This design run was aimed at a Nudix hydrolase domain-containing protein from Candidatus Shapirobacteria; Nudix enzymes typically cleave nucleoside diphosphates linked to another chemical group.

Target sequence: MKEYRATPKYPFHTSCGGVIIKKGKILLLHRFITEKWPYDSWHLPKGTKLVGETNKQTVERECLEETGYEVKVLRKIGSLKSDYNLNDDTVAHKITHYYLCRPAKRKTKEIIEHDEIKWVEISLAKKLLADFKLWEHEEKILQKLL

The binder was a minibinder of 63 residues, built from short helices.

Starting design: MTREEKKAELRAFMNAVLEQVQRESGGEFNAENATETVQLWFAIESDDDALIDATLAKFRALQ

Every structure and every ranking described here was computed from predictions; nothing was measured in a laboratory.

In the starting model, the binder lay across a target surface made of the loop P8 to P11, the strand residues F12 to T14, and neighboring strands that included K76, K81 to D83 and V91 to H97. On the binder's helix 1, L18 rested against the target's Y10 and Q22 hydrogen-bonded to K9. In the loop that followed, F29 sat against P11. Helix 2 supplied most of the contact: T37 lay on F12, V38 on F12 and H93, and W41 spread over F12, H13, H93, K94 and I95. Beyond them, F42 covered K81, while E45 hydrogen-bonded to T14 and H97 and also touched I95. Just past the helix, D47 formed a salt bridge with K76.

The first round tried F42M on helix 2, where the phenylalanine had lain over the target's K81. The mutation was predicted to stabilize the complex, and M42 was carried forward. Yet the methionine made only marginal contact with K81, and neighboring W41 no longer touched H13. The contacts therefore do not explain the gain.

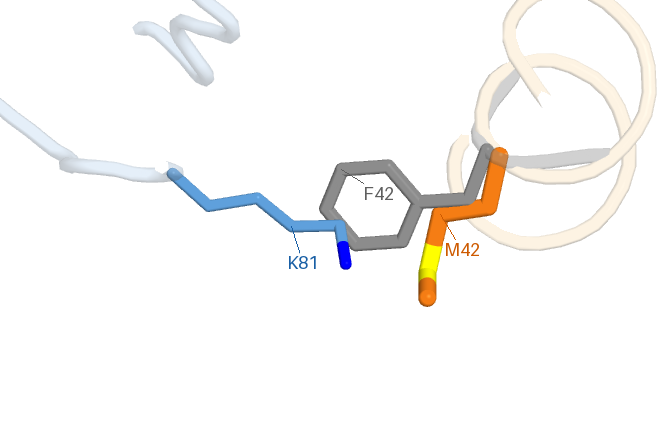
Close-up of F42M beside the target's K81, with the old side chain in gray, the new one in orange and the target residue in blue. Throughout, dashed lines are the polar contacts of just the one model drawn; the description keeps to bonds found in a majority of the models.

Next came L18Y + E45D. L18 had rested on the target's Y10 from helix 1, and E45 had hydrogen-bonded to T14 and H97 from helix 2. The pair was predicted to be severely damaging, so the best design so far stayed as it was. Neither new residue settled into a reliable position in the model. Aspartate keeps the negative charge but is shorter than glutamate, so it may have fallen short of its partners; the tyrosine could equally have contributed.

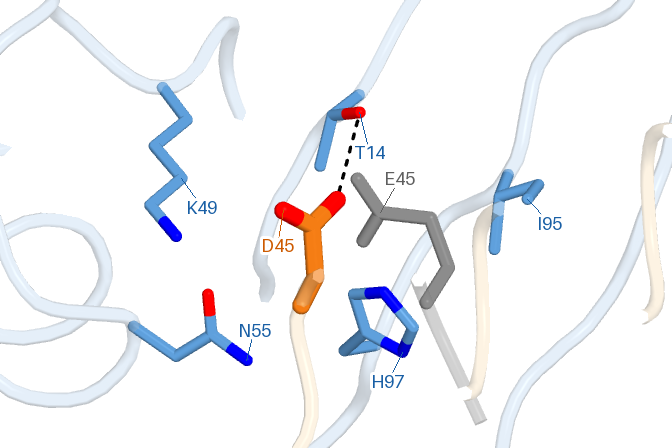
Close-up of E45D with the target's T14, K49, N55, I95 and H97.

The third round changed two neighbors on helix 2, W41F + M42Y. W41 had covered F12, H93, K94 and I95, whereas M42 had little hold on K81. Together they ranked far higher, and both were kept. F41 made a smaller contact, with F12 and I95, while Y42 lay against K81 and I95. An aromatic ring at 42 probably filled space the methionine had left open, though the pair does not show how much each mutation gave.

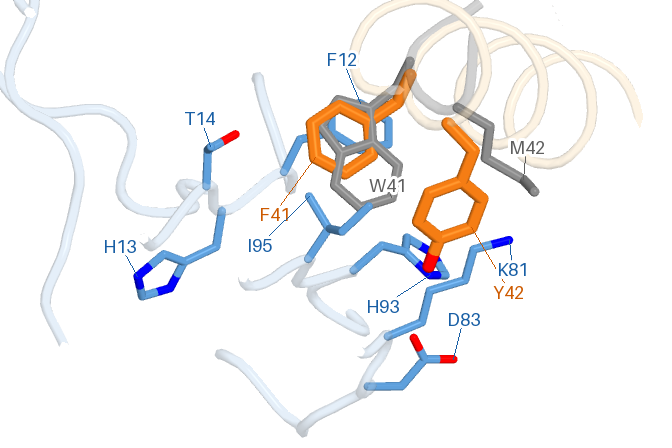
Close-up of W41F and M42Y with the target's F12, H13, T14, K81, D83, H93 and I95.

With F41 now seated on the target's F12 and I95, F41V was tested alone. It was predicted to destabilize the complex strongly and was not kept. The model found no dependable placement for the valine. Valine is greasy too, so the likely loss was the size and flat face of the ring.

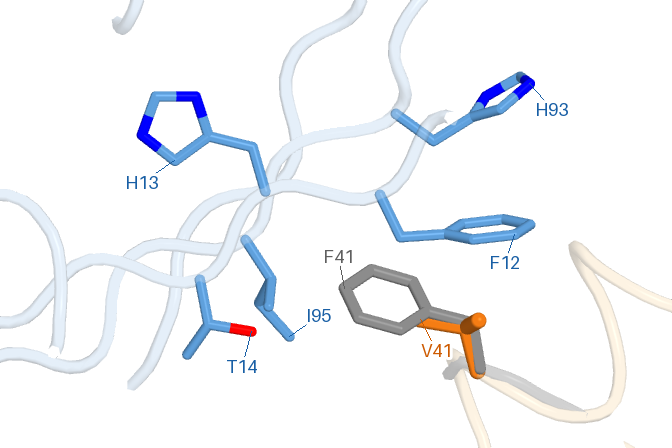
Close-up of F41V, laid onto the earlier design's pose, with the target's F12, H13, T14, H93 and I95.

The same position was then cut back further with F41A, again replacing the ring that met F12 and I95. This ranked far lower, and F41 stayed. The alanine had no trustworthy pose either. It is too small to cover what a phenylalanine covers, which fits the result for valine.

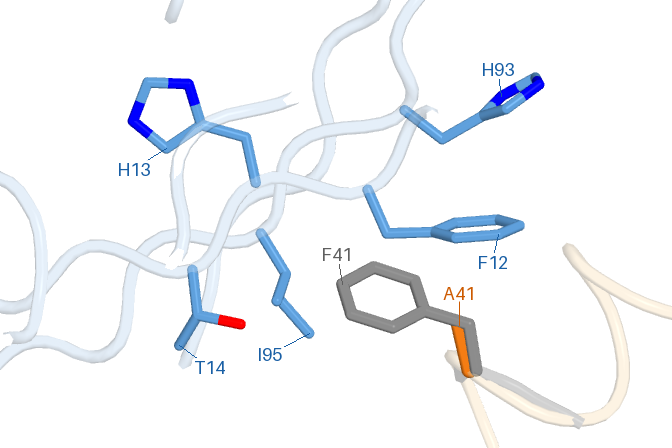
Close-up of F41A, laid onto the earlier design's pose, with the target's F12, H13, T14, H93 and I95.

V38R moved one turn back along helix 2, to a valine resting on the target's H93. The mutation was predicted to be damaging, to a moderate degree, and V38 was retained. R38 still touched H93, so contact as such was not lost. A long side chain may simply have been too bulky for this spot.

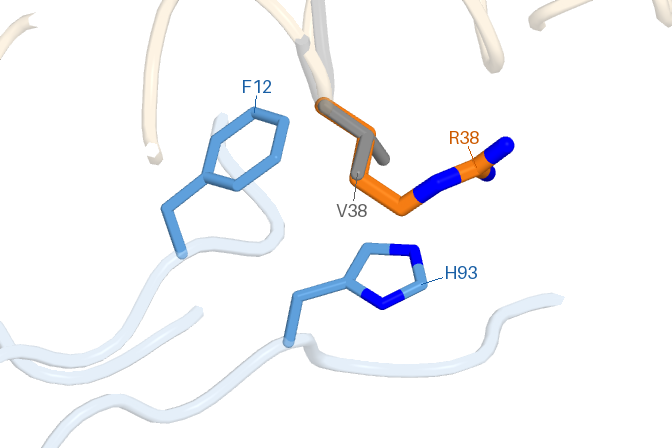
Close-up of V38R with the target's F12 and H93.

Another double change followed, F29E + E45H. F29 sat in the loop against the target's P11; E45 still held its hydrogen bonds to T14 and H97 and its contact with I95. The two together were predicted to destabilize the complex by a wide margin, and neither was carried forward. Both new side chains lacked a reliable position. Glutamate puts a charge where a greasy ring had met proline, and histidine removes an acid, but the round cannot tell which mattered more.

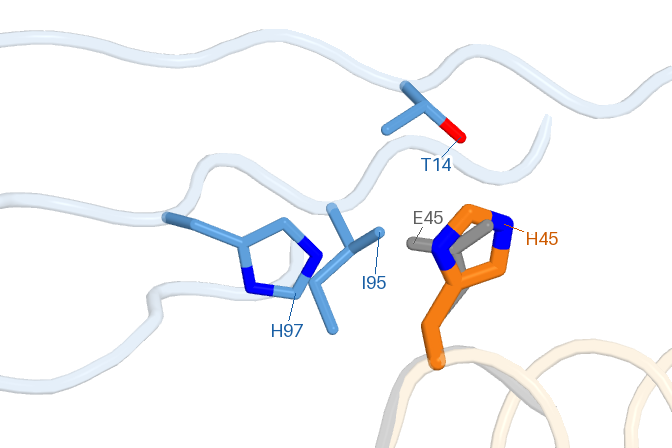
Close-up of E45H, laid onto the earlier design's pose, with the target's T14, I95 and H97.

M14F + G27A came next. M14, on helix 1, had been resting on the target's F12, and G27, in the loop, had only grazed P8. The combination ranked lower, and the best design so far was unchanged. F14 nevertheless reached both Y10 and F12, and A27 lay against K9. More contact did not bring a better prediction; stiffening or crowding of the loop by alanine is possible, but unproven.

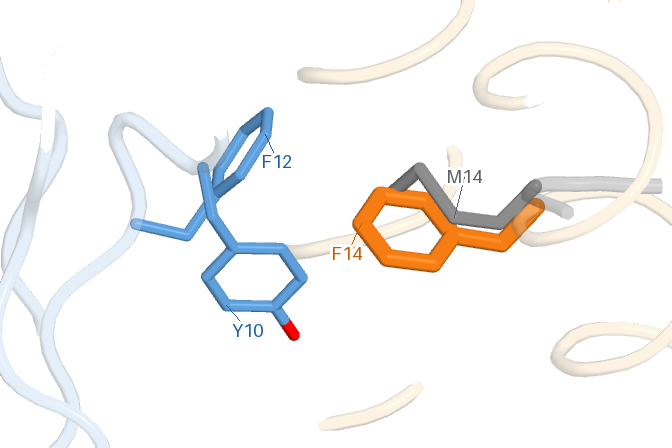
Close-up of M14F with the target's Y10 and F12.

The ninth round was F29M + F41K, replacing the ring on the target's P11 and the ring on F12 and I95. It was predicted to be highly damaging and was dropped. Neither new side chain was placed with confidence. A charged lysine is poorly suited to the greasy contact F41 had made, although the loss of F29 may have added to the harm.

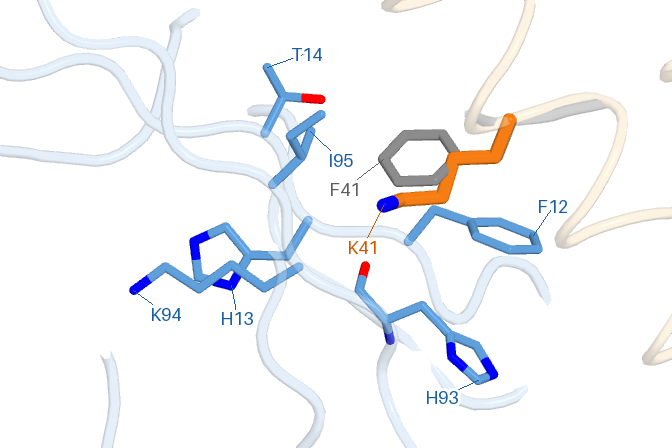
Close-up of F41K, laid onto the earlier design's pose, with the target's F12, H13, T14, H93, K94 and I95.

V38Y returned to the valine on the target's H93, this time as a single mutation. It ranked far lower, and V38 stayed. The tyrosine still rested on H93, much as R38 had. Since both larger residues kept that contact and still fared worse, bulk is again the simplest suspicion.

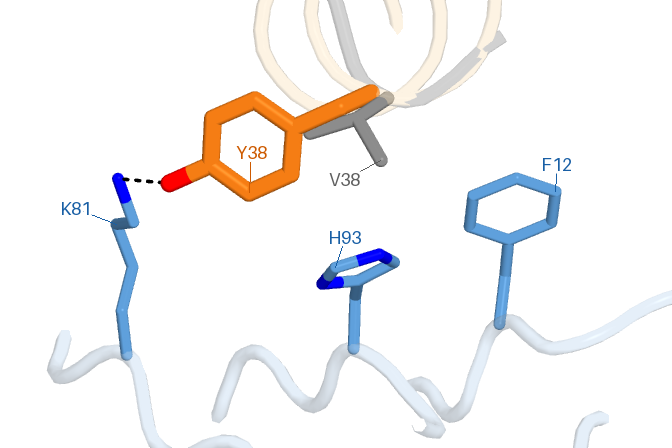
Close-up of V38Y with the target's F12, K81 and H93.

L18F + F41Y altered both helices at once: L18 touched the target's Y10, and F41 touched F12 and I95. The prediction was strongly destabilizing, so neither mutation was kept. On paper the new contacts looked rich. F18 met Y10 and F12, M14 now reached Y10, and Y41 kept F12 and I95 while hydrogen-bonding to T14 and to the backbone of H13. In exchange, F29 left P11 and E45 lost its contact and hydrogen bond with T14. The added bulk and polarity may have disturbed those neighbors.

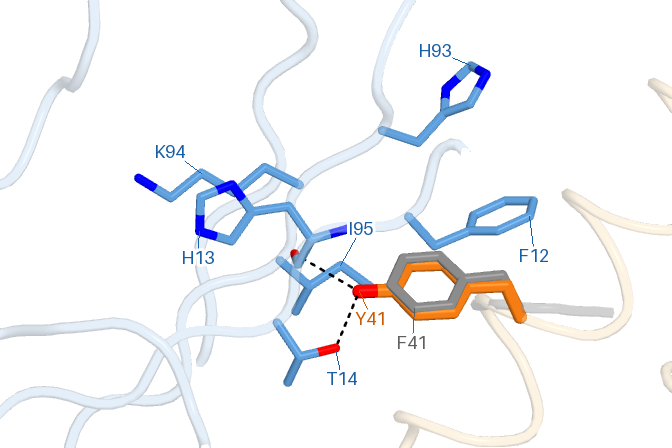
Close-up of F41Y with the target's F12, H13, T14, H93, K94 and I95.

In Y42N + E45F, the tyrosine on the target's K81 and I95 and the glutamate bonded to T14 and H97 were replaced together. This was predicted to be severely damaging and went no further. The model gave no firm position for either residue. Asparagine lacks a ring and phenylalanine cannot hydrogen-bond through its side chain, so each swap removed something useful, but their shares cannot be separated.

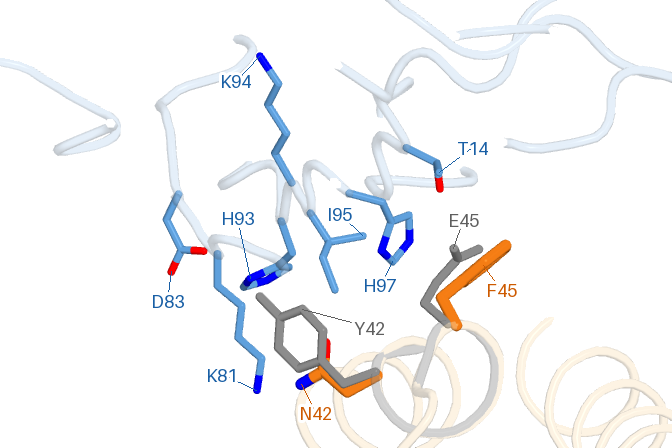
Close-up of Y42N and E45F, laid onto the earlier design's pose, with the target's T14, K81, D83, H93, K94, I95 and H97.

A34S + E36Q sat near the start of helix 2, where neither A34 nor E36 had a lasting contact with the target. The pair was predicted to be advantageous, and S34 and Q36 joined the best design so far. Neither gained a steady contact, so the interface does not account for the improvement.

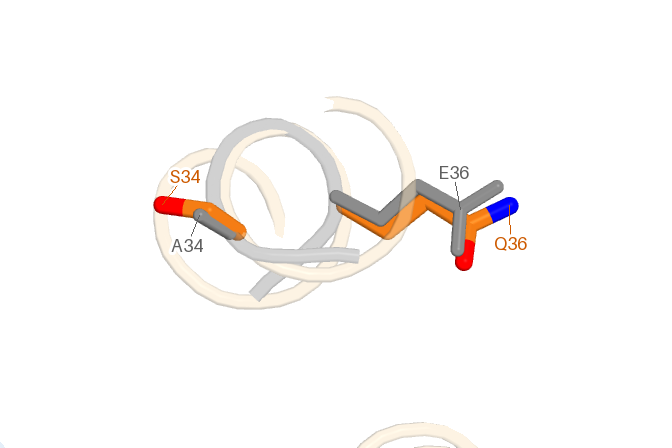
Close-up of A34S and E36Q, with no target residue near enough to be drawn.

M14F then reappeared in new company, as M14F + V38G. M14 had rested on the target's F12 and V38 on H93. The combination was predicted to stabilize the complex, and both mutations were carried forward. F14 covered Y10 and F12, while G38 barely met F12 and H93. Around them, L18 and F29 gained contact with F12, and the backbone of G26 hydrogen-bonded to K9; E45 gave up its contact and hydrogen bond with T14. Glycine may have made room for closer packing, but the credit belongs to the pair.

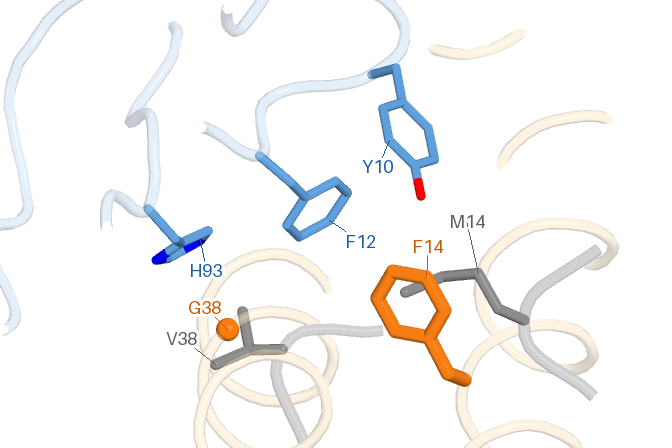
Close-up of M14F and V38G with the target's Y10, F12 and H93.

By now Y42 was the busiest residue on helix 2. It lay against the target's K81, H93, K94 and I95 and hydrogen-bonded to D83 and to the backbone of K94. Y42R was tried alone, ranked far lower, and was not kept. R42 held on only to I95. Besides losing the ring, the mutation brought a positive charge close to two lysines, which would be expected to repel it.

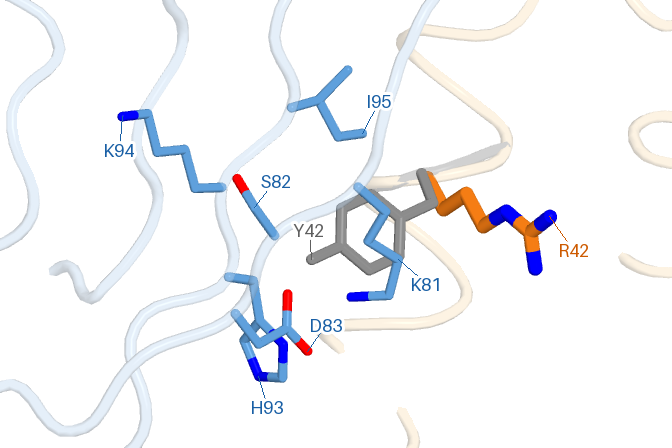
Close-up of Y42R with the target's K81, S82, D83, H93, K94 and I95.

S34Q + T37S followed. In the current model S34 hydrogen-bonded to the target's H93 through both its backbone and its side chain, and T37 rested on F12. The pair was predicted to be damaging, though not drastically, and was set aside. Q34 kept the backbone bond to H93 and turned its side chain to the backbone of D89 and V91, while S37 still touched F12. The contacts give no clear reason for the drop.

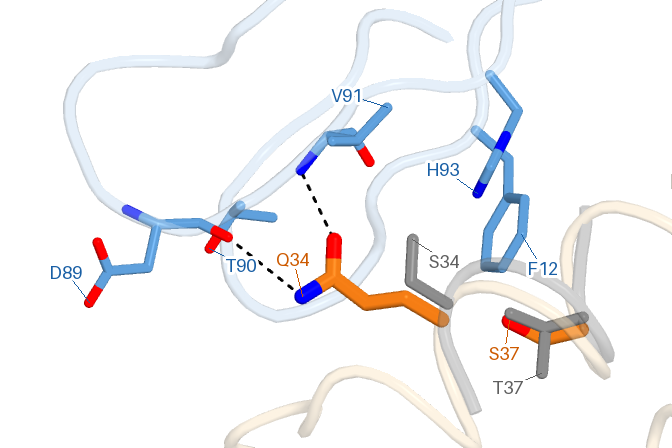
Close-up of S34Q and T37S with the target's F12, D89, T90, V91 and H93.

D47Y replaced the aspartate in the loop after helix 2, which had kept its salt bridge with the target's K76 since the start. It was predicted to destabilize the complex strongly, and D47 remained. The tyrosine had no dependable placement. Losing the negative charge opposite a lysine is the likeliest cause.

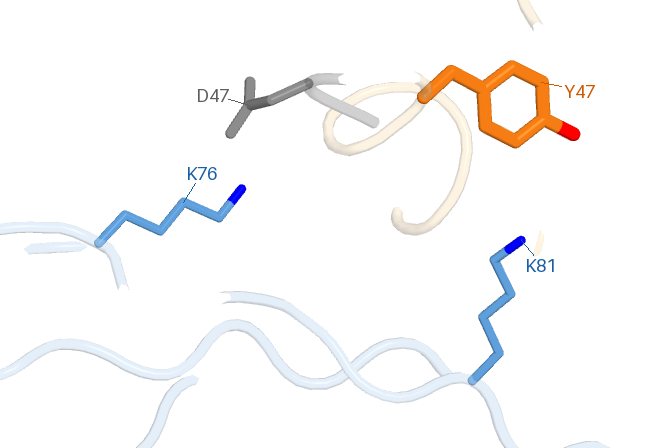
Close-up of D47Y, laid onto the earlier design's pose, with the target's K76 and K81.

The best design overall was therefore the one that emerged from the M14F + V38G round. It differed from the start by M14F, A34S, E36Q, V38G, W41F and F42Y, and it ranked far higher than the starting design, with a confidently predicted interface.

Final design: MTREEKKAELRAFFNAVLEQVQRESGGEFNAENSTQTGQLFYAIESDDDALIDATLAKFRALQ

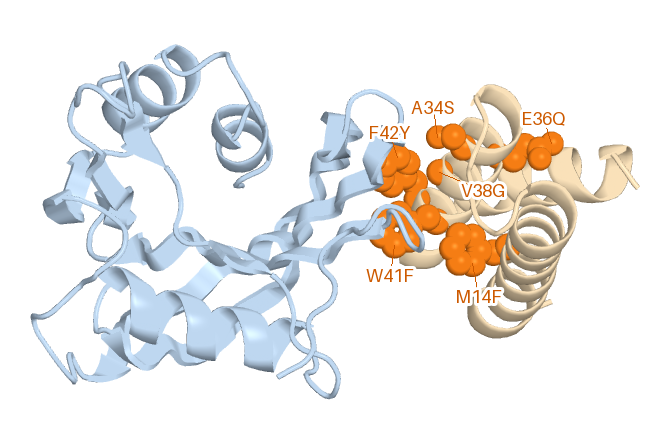
The whole final complex, with the target in pale blue, the binder in pale orange, and the side chains that differ from the start as orange spheres.

What the predictions favor on this target is a greasy, largely aromatic center with polar contacts at its edge. The center forms around the target's F12, with Y10, P11 and I95 beside it. Position 41 is the clearest case: phenylalanine suited it, while valine and alanine each failed alone. Lysine and tyrosine also fared badly there, but only alongside other mutations. F14, L18 and F29 complete this greasy patch. Changes at 18 and 29 always came with a second mutation, so keeping leucine and phenylalanine there is sensible caution. F14 was favored with G38 but not with A27.

Position 42 favors tyrosine, whose ring lies among K81, H93, K94 and I95 while its polar end can reach D83; arginine there was predicted to be strongly damaging by itself. Position 38 seems to want a small residue, since arginine and tyrosine both ranked lower and glycine was accepted beside F14.

At the edge, an acid at 47 should be kept to pair with K76. Glutamate at 45, bonded to H97 and resting on I95, is also worth keeping: aspartate, histidine and phenylalanine all appeared in rounds that ranked far lower, though never alone. Serine at 34, bonded to H93, and threonine at 37, on F12, are reasonable to leave in place, with less certainty. The main things to avoid are shrinking or charging the ring at 41, adding bulk at 38, placing a positive charge at 42, and giving up the acid at 47. Extra contacts alone are a poor guide, because several rounds gained them and still ranked lower.